# Mutating a nanobody against a DUF4783 protein

The target was a DUF4783 domain-containing protein from Chitinophagaceae.

Target sequence: MVFFASIAAKAQDGSNLVNALKSANAEEVSSYFDKILDIKFPEKDEIKSIGKNQAGIALKSFFDNNNIKGFELSSQREMGGTMYIAGKLINAGEGYKLSIMMRTKEGKPQIITVRIS

Starting nanobody, numbered sequentially rather than by an antibody scheme: QVQLVESGGGLVQAGGSLRLSCAASGFTLDDYIMAWFRRAPGKEREFVAAILSSRGVTFYTDSVKGRFTISRDHAKNTVSLQMNSLRPEDTAVYYCAAGDFFNFNFPPGSFDYWGQGTRVTVSA

The predicted pose of the binder on its target:
């Protein structure tokens, strides 16, 4: 039986990602990466078509180097099969704005874009 | 220095079309959500349309879906709003705005840079 992703299944995938962000769990967040994605770090040019493993190492280094401890969700919106998540990564200072675009591919949620500023 | 300059406003009859343009300087469009807001007489600013310039993904308020089209031109560093099938209730000052990727519900407070506005009047 071919099962199409439901609205409830997509909402659960978004909630799971938001929970990983709230736990500042860079490894769990990276587990949602597509094979290739675009990622942008503050004050740096966007890295297009970076591999999942390389992006995961970079994200963990960013979380560690900037003492990321959590996440405050600002919006979660689905349009055209893509989930748009935005909010603020929390540390002891001003934190960082974060946005993520995640699509479902072959029944699996996959992050295709990460932007941190 | 970031600047946003709108143009293309004017007087048009109901059912007509108008194209607004927003020239951006001092930044790369791909770093921002670009949006159009409008303020009708006696009302607060309301969201009209937005584009995530890097991917070309667009968002619209319900009342303009199917009538308005937001687009961008990277070579000219401009964002445009094509307004078709205009109605008297579309009468407003239209503002171009730029904000970072903080909130995909597009509250005015998420936008750091604003143009001066361009007046659109739609007569019955």
């Amino acid at each position: 039986m071919v099962f199409f992703a439901s609205i409830a299944a997509k909402a659960q995938d978004g909630s799971n990602l938001v929970n990983a962000l709230k736990s500042a769990n860079a490894e769990e967040v990276s587990s949602y990466f597509d094979k290739i994605l675009d990622i942008k770090f503050p004050e740096k040019d966007e890295i297009k078509s970076i591999g999942k493993n390389q992006a995961g190492i970079a994200l963990k280094s960013f979380f560690d180097n900037n003492n990321i401890k959590g996440f405050e969700l600002s919006s979660q919106r689905e349009m055209g099969g893509t989930m748009y998540i935005a909010g603020k990564l929390i540390n002891a200072g001003e934190g960082y704005k974060l946005s993520i675009m995640m699509r479902t591919k072959e029944g699996k949620p996959q992050i295709i874009t990460v932007r941190i500023s | 220095q970031v600047q946003l300059v709108e143009s293309g406003g004017g007087l048009v009859q109901a059912g007509g079309s108008l194209r607004l343009s927003c020239a951006a300087s001092g930044f790369t469009l791909d770093d921002y959500i670009m949006a159009w807001f409008r303020r009708a007489p006696g009302k607060e600013r309301e969201f009209v349309a937005a584009i995530l310039s890097s991917r070309g993904v667009t968002f619209y308020t319900d009342s303009v879906k199917g009538r308005f089209t937001i687009s961008r031109d990277h070579a000219k560093n401009t964002v445009s709003l094509q307004m078709n099938s205009l109605r008297p209730e579309d009468t407003a000052v239209y503002y171009c705005a730029a904000g970072d990727f903080f909130n995909f519900n597009f509250p005015p407070g998420s936008f750091d840079y604003w143009g001066q506005g361009t007046r659109v009047t739609v007569s019955a």

All structures and binding effects here were computed, not measured.

Mutant 1. The first nanobody mutations were p.Leu52Ala in CDR2 and p.Phe101Tyr in CDR3. Leu52 had rested against target Tyr84 and Met101, and Phe101 against target Arg115. With this pair, predicted binding improved, and the mutant became the parent. Ala52 touched only target Met101, while Tyr101 kept target Arg115, reached Met101 and made a backbone hydrogen bond to Tyr84. Shrinking one side chain may have let the other settle in.

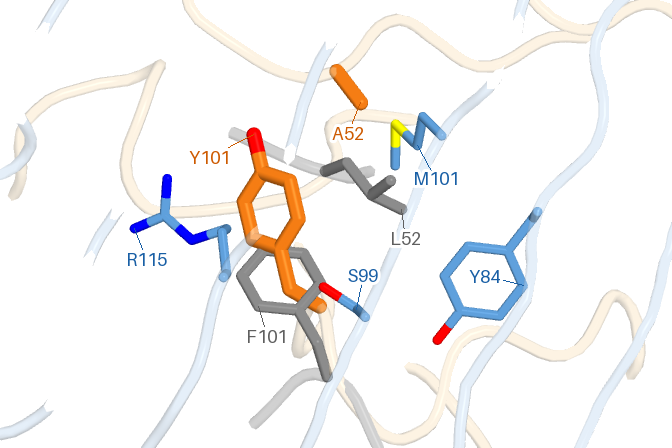
Mutations p.Leu52Ala and p.Phe101Tyr, with old side chains gray, new ones orange, and target Tyr84, Ser99, Met101 and Arg115 blue. Here and below, any dashes link polar atoms that lie close in one sampled model; the text counts only contacts that most of the models share.

Mutant 2. In CDR3, p.Pro107Asp and p.Gly109Asp replaced residues with no lasting target contact. The short version: better predicted binding, so both were carried forward. Neither aspartate engaged the target steadily, leaving the gain unexplained by contacts.

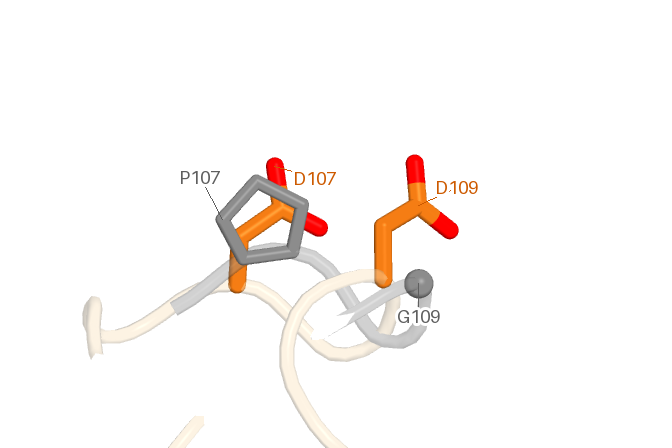
Mutations p.Pro107Asp and p.Gly109Asp, with no target residue near enough to draw.

Mutant 3. Next came p.Ile33Asn in CDR1 and p.Ser54Val in CDR2. Ile33 had touched target Met101, while Ser54 had hydrogen-bonded to target Asp38 and leaned on Lys48. The computed verdict was severe impairment, and the parent stayed. No reliable binding pose emerged. Placing an amide beside methionine or removing a bonding hydroxyl could each have been costly.

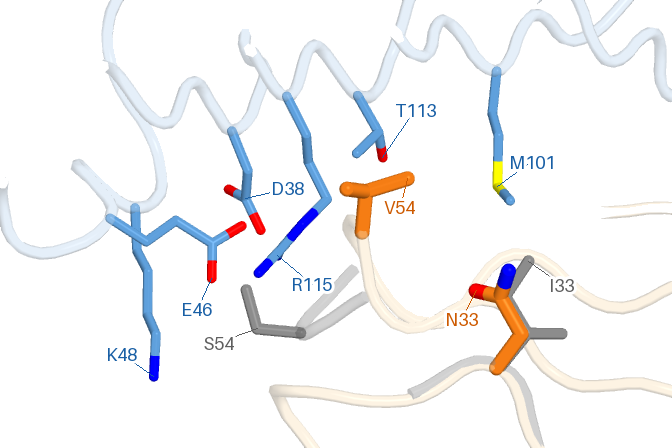
Mutations p.Ile33Asn and p.Ser54Val, overlaid on the parent's pose near target Asp38, Lys48 and Met101.

Mutant 4. Mutations p.Phe102Trp and p.Phe104Trp enlarged two CDR3 rings. Phe102 had lain across target Lys97, Leu98, Ser99, Arg115 and Ser117, while Phe104 had met target Tyr84 through packing and a backbone hydrogen bond. Modelled binding suffered badly, and both were dropped. The tryptophans kept those packing partners, but Trp104's backbone bond moved to target Ser75, and binder Tyr101 lost its bond to target Ser99. The added bulk may have displaced the loop.

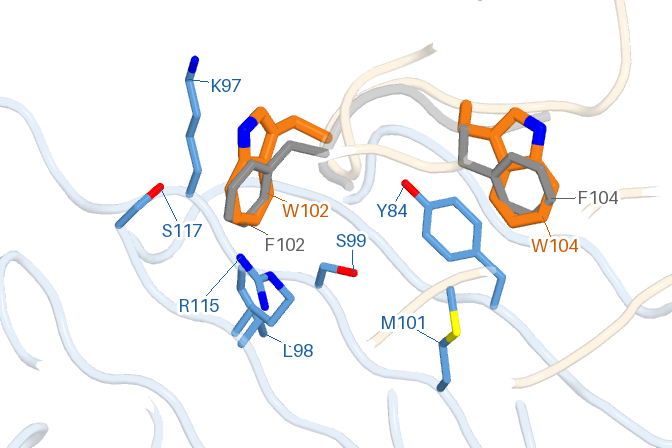
Mutations p.Phe102Trp and p.Phe104Trp beside target Tyr84, Lys97, Ser99 and Arg115.

Mutant 5. This mutant combined p.Ser54Asp and p.Phe104Asp. Ser54 had contacted target Asp38 and Lys48, and Phe104 target Tyr84. In short, the prediction was far worse binding, and neither was kept. The complex could not be modelled with confidence. Repulsion between binder Asp54 and target Asp38 was one plausible cause, and burying a charge against target Tyr84 another.

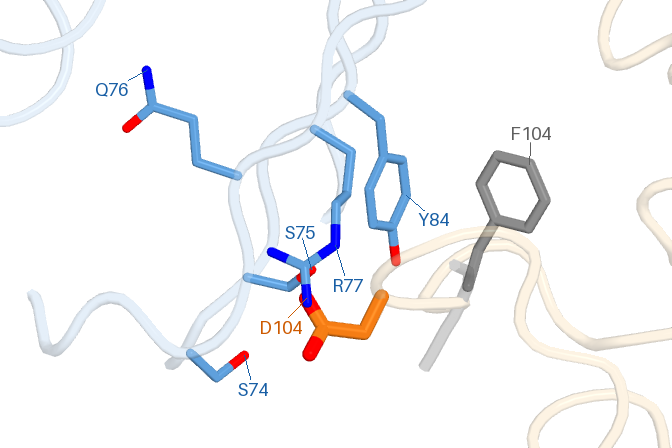
Mutation p.Phe104Asp, overlaid on the parent's pose near target Ser75, Arg77 and Tyr84.

Mutant 6. In CDR2, p.Ala52Leu restored the leucine alongside p.Arg55Tyr. Ala52 had touched target Met101. Arg55 had formed a salt bridge with target Asp38 and also contacted Leu37, Ser49 and Ile112. The predicted verdict was impairment, so the parent stood. Leu52 still met target Met101, but Tyr55 merely rested on target Asp38. Losing the charge pair may have hurt, though the leucine's share was unresolved.

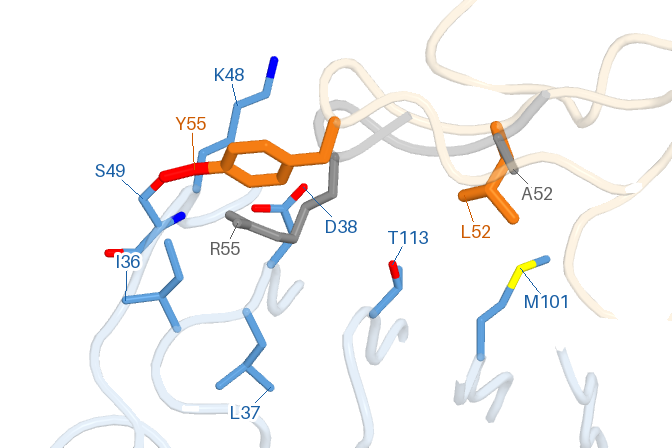
Mutations p.Ala52Leu and p.Arg55Tyr with target Leu37, Asp38, Ser49 and Met101.

Mutant 7. Mutations p.Asn103Met and p.Phe104Tyr changed CDR3 neighbours that had both made backbone hydrogen bonds to target Tyr84. Here predicted binding suffered, and the pair was discarded. Met103 kept its bond and added packing, but Tyr104 left target Tyr84 for Ser74 and Ser75. As with tryptophan, a larger residue at 104 may have fitted poorly.

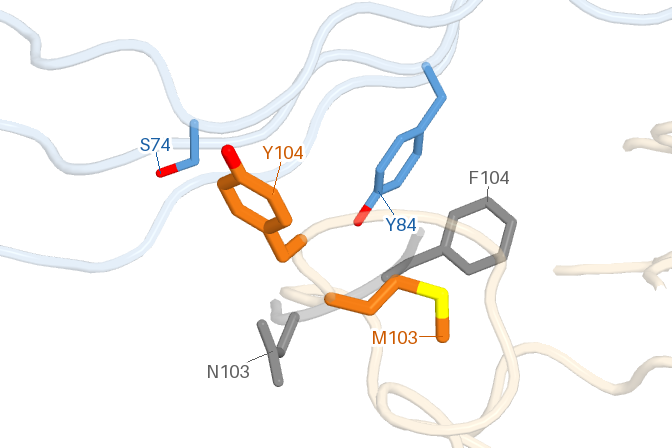
Mutations p.Asn103Met and p.Phe104Tyr near target Ser74 and Tyr84, with the parent overlaid on the mutant's pose.

Mutant 8. This mutant paired p.Gly56Asp in CDR2 with p.Asn105Gln in CDR3. Gly56 had lacked a steady partner, and Asn105 had only grazed target Arg77. The short version: better expected binding, and a new parent. Asp56 made no lasting contact, whereas Gln105 hydrogen-bonded to target Arg77, probably thanks to its longer reach. Binder Ser54 also traded its bond with target Asp38 for one with Arg115. Neither mutation could be credited alone.

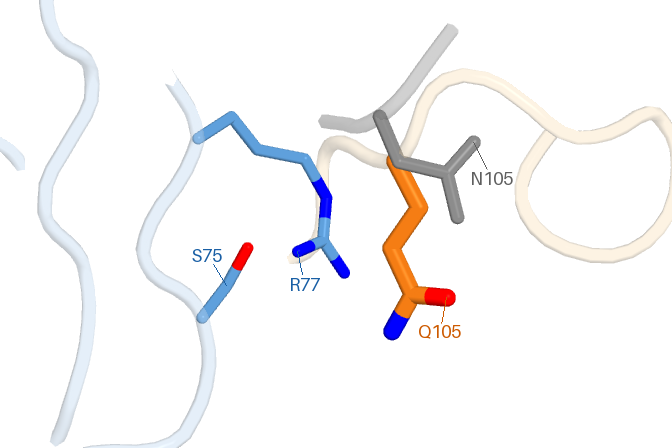
Mutation p.Asn105Gln beside target Ser75 and Arg77.

Mutant 9. In CDR3, p.Tyr101Pro accompanied the reversion p.Gln105Asn. Tyr101 had touched target Met101 and Arg115 and made a backbone bond to Tyr84, while Gln105 had bonded to target Arg77. The computed verdict was heavy impairment, and neither was retained. Pro101 kept only the backbone bond, and Asn105 touched target Arg77 without bonding. Lost ring packing and shorter reach probably both mattered.

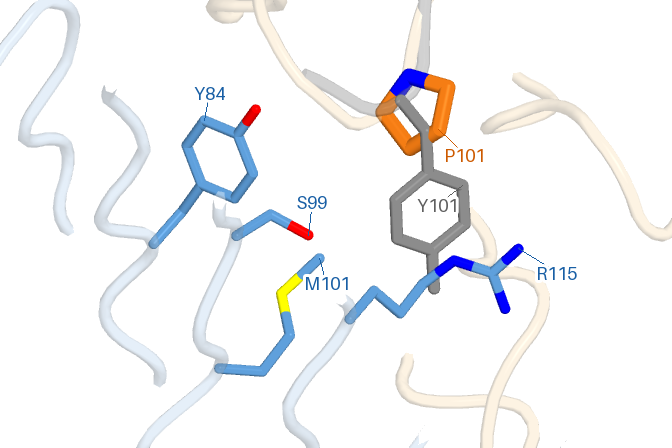
Mutation p.Tyr101Pro with target Tyr84, Ser99, Met101 and Arg115.

Mutant 10. Mutation p.Arg55Tyr was now tried alone. In this parent, Arg55 had lain against target Asp38 and Thr113, near the like-charged Arg103. Modelled binding suffered, so arginine stayed. Tyr55 hydrogen-bonded to the backbone of target Ile36 and touched Leu37, Asp38 and Ile112, but binder Ser54 lost its bonds to target Glu46 and Arg115. That disruption, or losing a positive charge beside target Asp38, may have outweighed the new contacts.

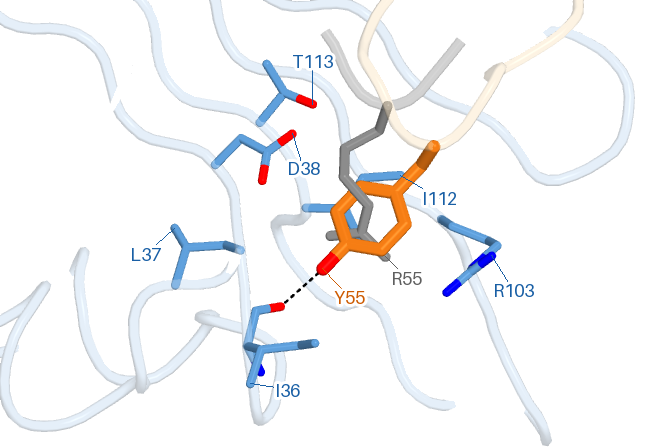
Mutation p.Arg55Tyr among target Ile36, Leu37, Asp38, Arg103 and Ile112.

Mutant 11. Mutation p.Phe104Val shrank a CDR3 residue that had rested on target Tyr84 and made backbone hydrogen bonds to it and Ser75. In brief, the prediction was better binding, and valine joined the parent. Val104 preserved all those contacts, while binder Ile33 reached target Tyr84, and binder Tyr101 and Gln105 gained bonds to target Ser99 and Ser74, respectively. A compact, strand-favoring side chain probably seated the loop better against the target's strands.

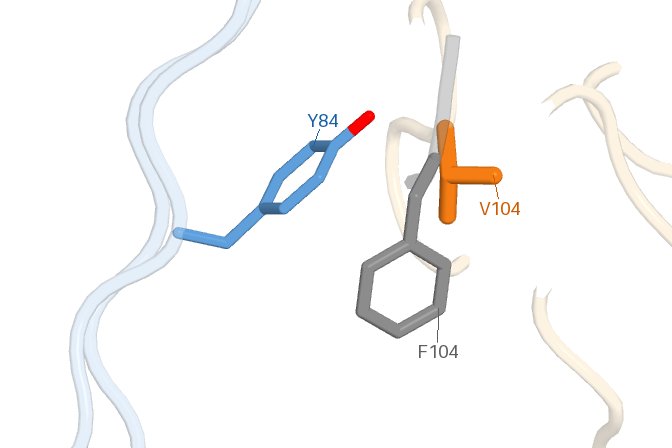
Mutation p.Phe104Val beside target Tyr84.

Mutant 12. In CDR2, p.Ser54Tyr replaced a serine that had hydrogen-bonded to target Glu46 and Arg115 and touched Thr113. The verdict for predicted binding was major impairment, and serine was kept. Tyr54 contacted only target Lys48, and binder Ser53 lost its bond to target Arg115. The ring was probably too large for this polar site.

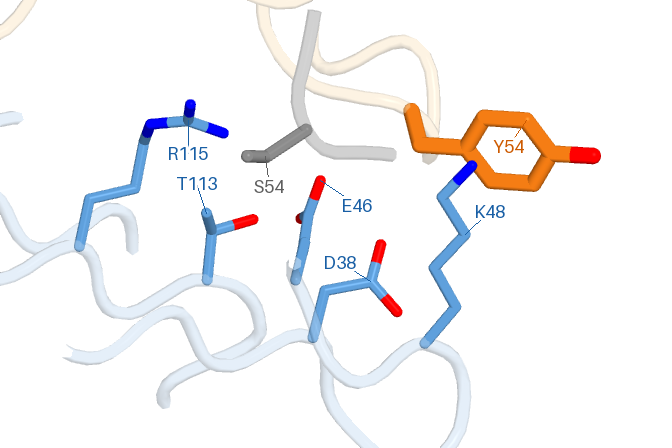
Mutation p.Ser54Tyr with target Glu46, Lys48, Thr113 and Arg115.

Mutant 13. Mutations p.Tyr101Arg and p.Phe102Gly replaced adjacent CDR3 aromatics, which together had covered target Lys97 through Ser99, Met101, Arg115 and Ser117. Computed binding suffered greatly, and both were rejected. No dependable pose was found. Removing the rings presumably sacrificed packing, and arginine may have been repelled by the basic surface.

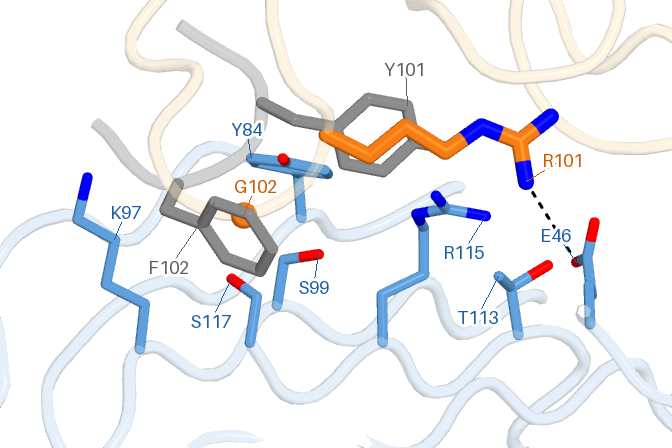
Mutations p.Tyr101Arg and p.Phe102Gly with target Tyr84, Lys97, Ser99 and Arg115.

Mutant 14. Mutation p.Phe59Ala trimmed a CDR2 residue that had contacted target Met79, Thr82, Tyr84 and Met101. The short version: much weaker predicted binding, so phenylalanine stayed. Ala59 reached only target Met79, and binder Ile33 lost target Tyr84 and Met101. The ring had apparently held a hydrophobic cluster together.

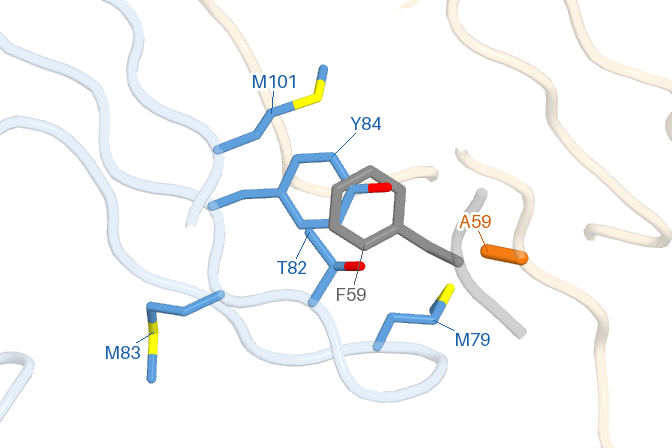
Mutation p.Phe59Ala with target Met79, Thr82, Tyr84 and Met101.

Mutant 15. In CDR3, p.Phe106Val replaced a ring that had lain against target Arg77, Met79 and Tyr84. The modelled verdict was severe impairment, and the parent was unchanged. The nanobody could not be placed reliably. Valine had suited position 104, but here it was probably too short to span the patch.

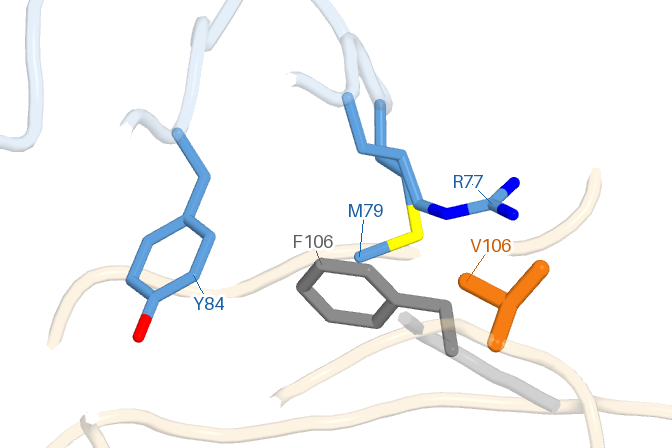
Mutation p.Phe106Val with target Arg77, Met79 and Tyr84.

Mutant 16. This mutant joined p.Thr58Asp in CDR2 with p.Val104Pro in CDR3. Thr58 had just brushed target Thr82, while Val104 had made backbone bonds to target Ser75 and Tyr84. Predicted binding suffered sharply, and neither was adopted. No convincing pose emerged. Proline lacks a backbone NH and may have broken that pairing, though the aspartate could also have contributed.

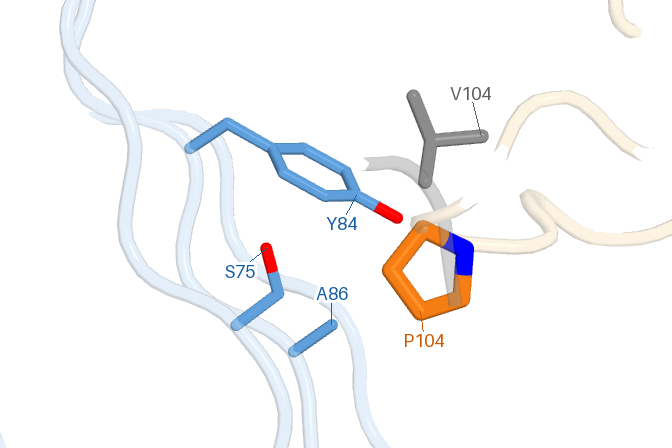
Mutation p.Val104Pro, overlaid on the parent's pose near target Ser75, Tyr84 and Ala86.

The best design was mutant 11, with a confidently modelled interface and far better predicted binding than the start. It carried p.Leu52Ala, p.Gly56Asp, p.Phe101Tyr, p.Phe104Val, p.Asn105Gln, p.Pro107Asp and p.Gly109Asp.

Final sequence: QVQLVESGGGLVQAGGSLRLSCAASGFTLDDYIMAWFRRAPGKEREFVAAIASSRDVTFYTDSVKGRFTISRDHAKNTVSLQMNSLRPEDTAVYYCAAGDYFNVQFDPDSFDYWGQGTRVTVSA

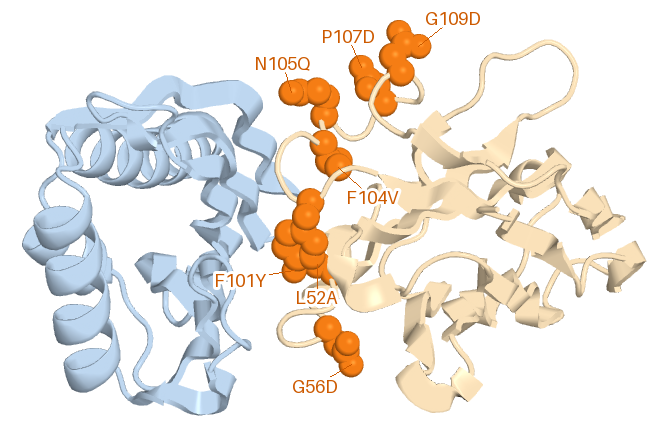
The whole final complex, with the target pale blue, the nanobody pale orange and side chains that differ from the start as orange spheres.

The predictions favored aromatic rings laid across the target's strands: binder Phe59 and Phe106 around target Met79 and Tyr84, and binder Tyr101 and Phe102 around target Ser99 and Arg115. Binder position 104 did best with compact valine, keeping backbone bonds to target Ser75 and Tyr84. The preferred polar contacts came from a small hydroxyl at binder 54, arginine at binder 55 near target Asp38 and, less certainly, glutamine at binder 105 reaching target Arg77. The binder's Ala52 and added aspartates appeared in improved designs but were never tested singly. On the nanobody, the predictions argued against stripping the rings at 59, 106 or the 101–102 pair, against tyrosine at 54 or 55 and, from paired mutations only, against larger rings, aspartate or proline at 104.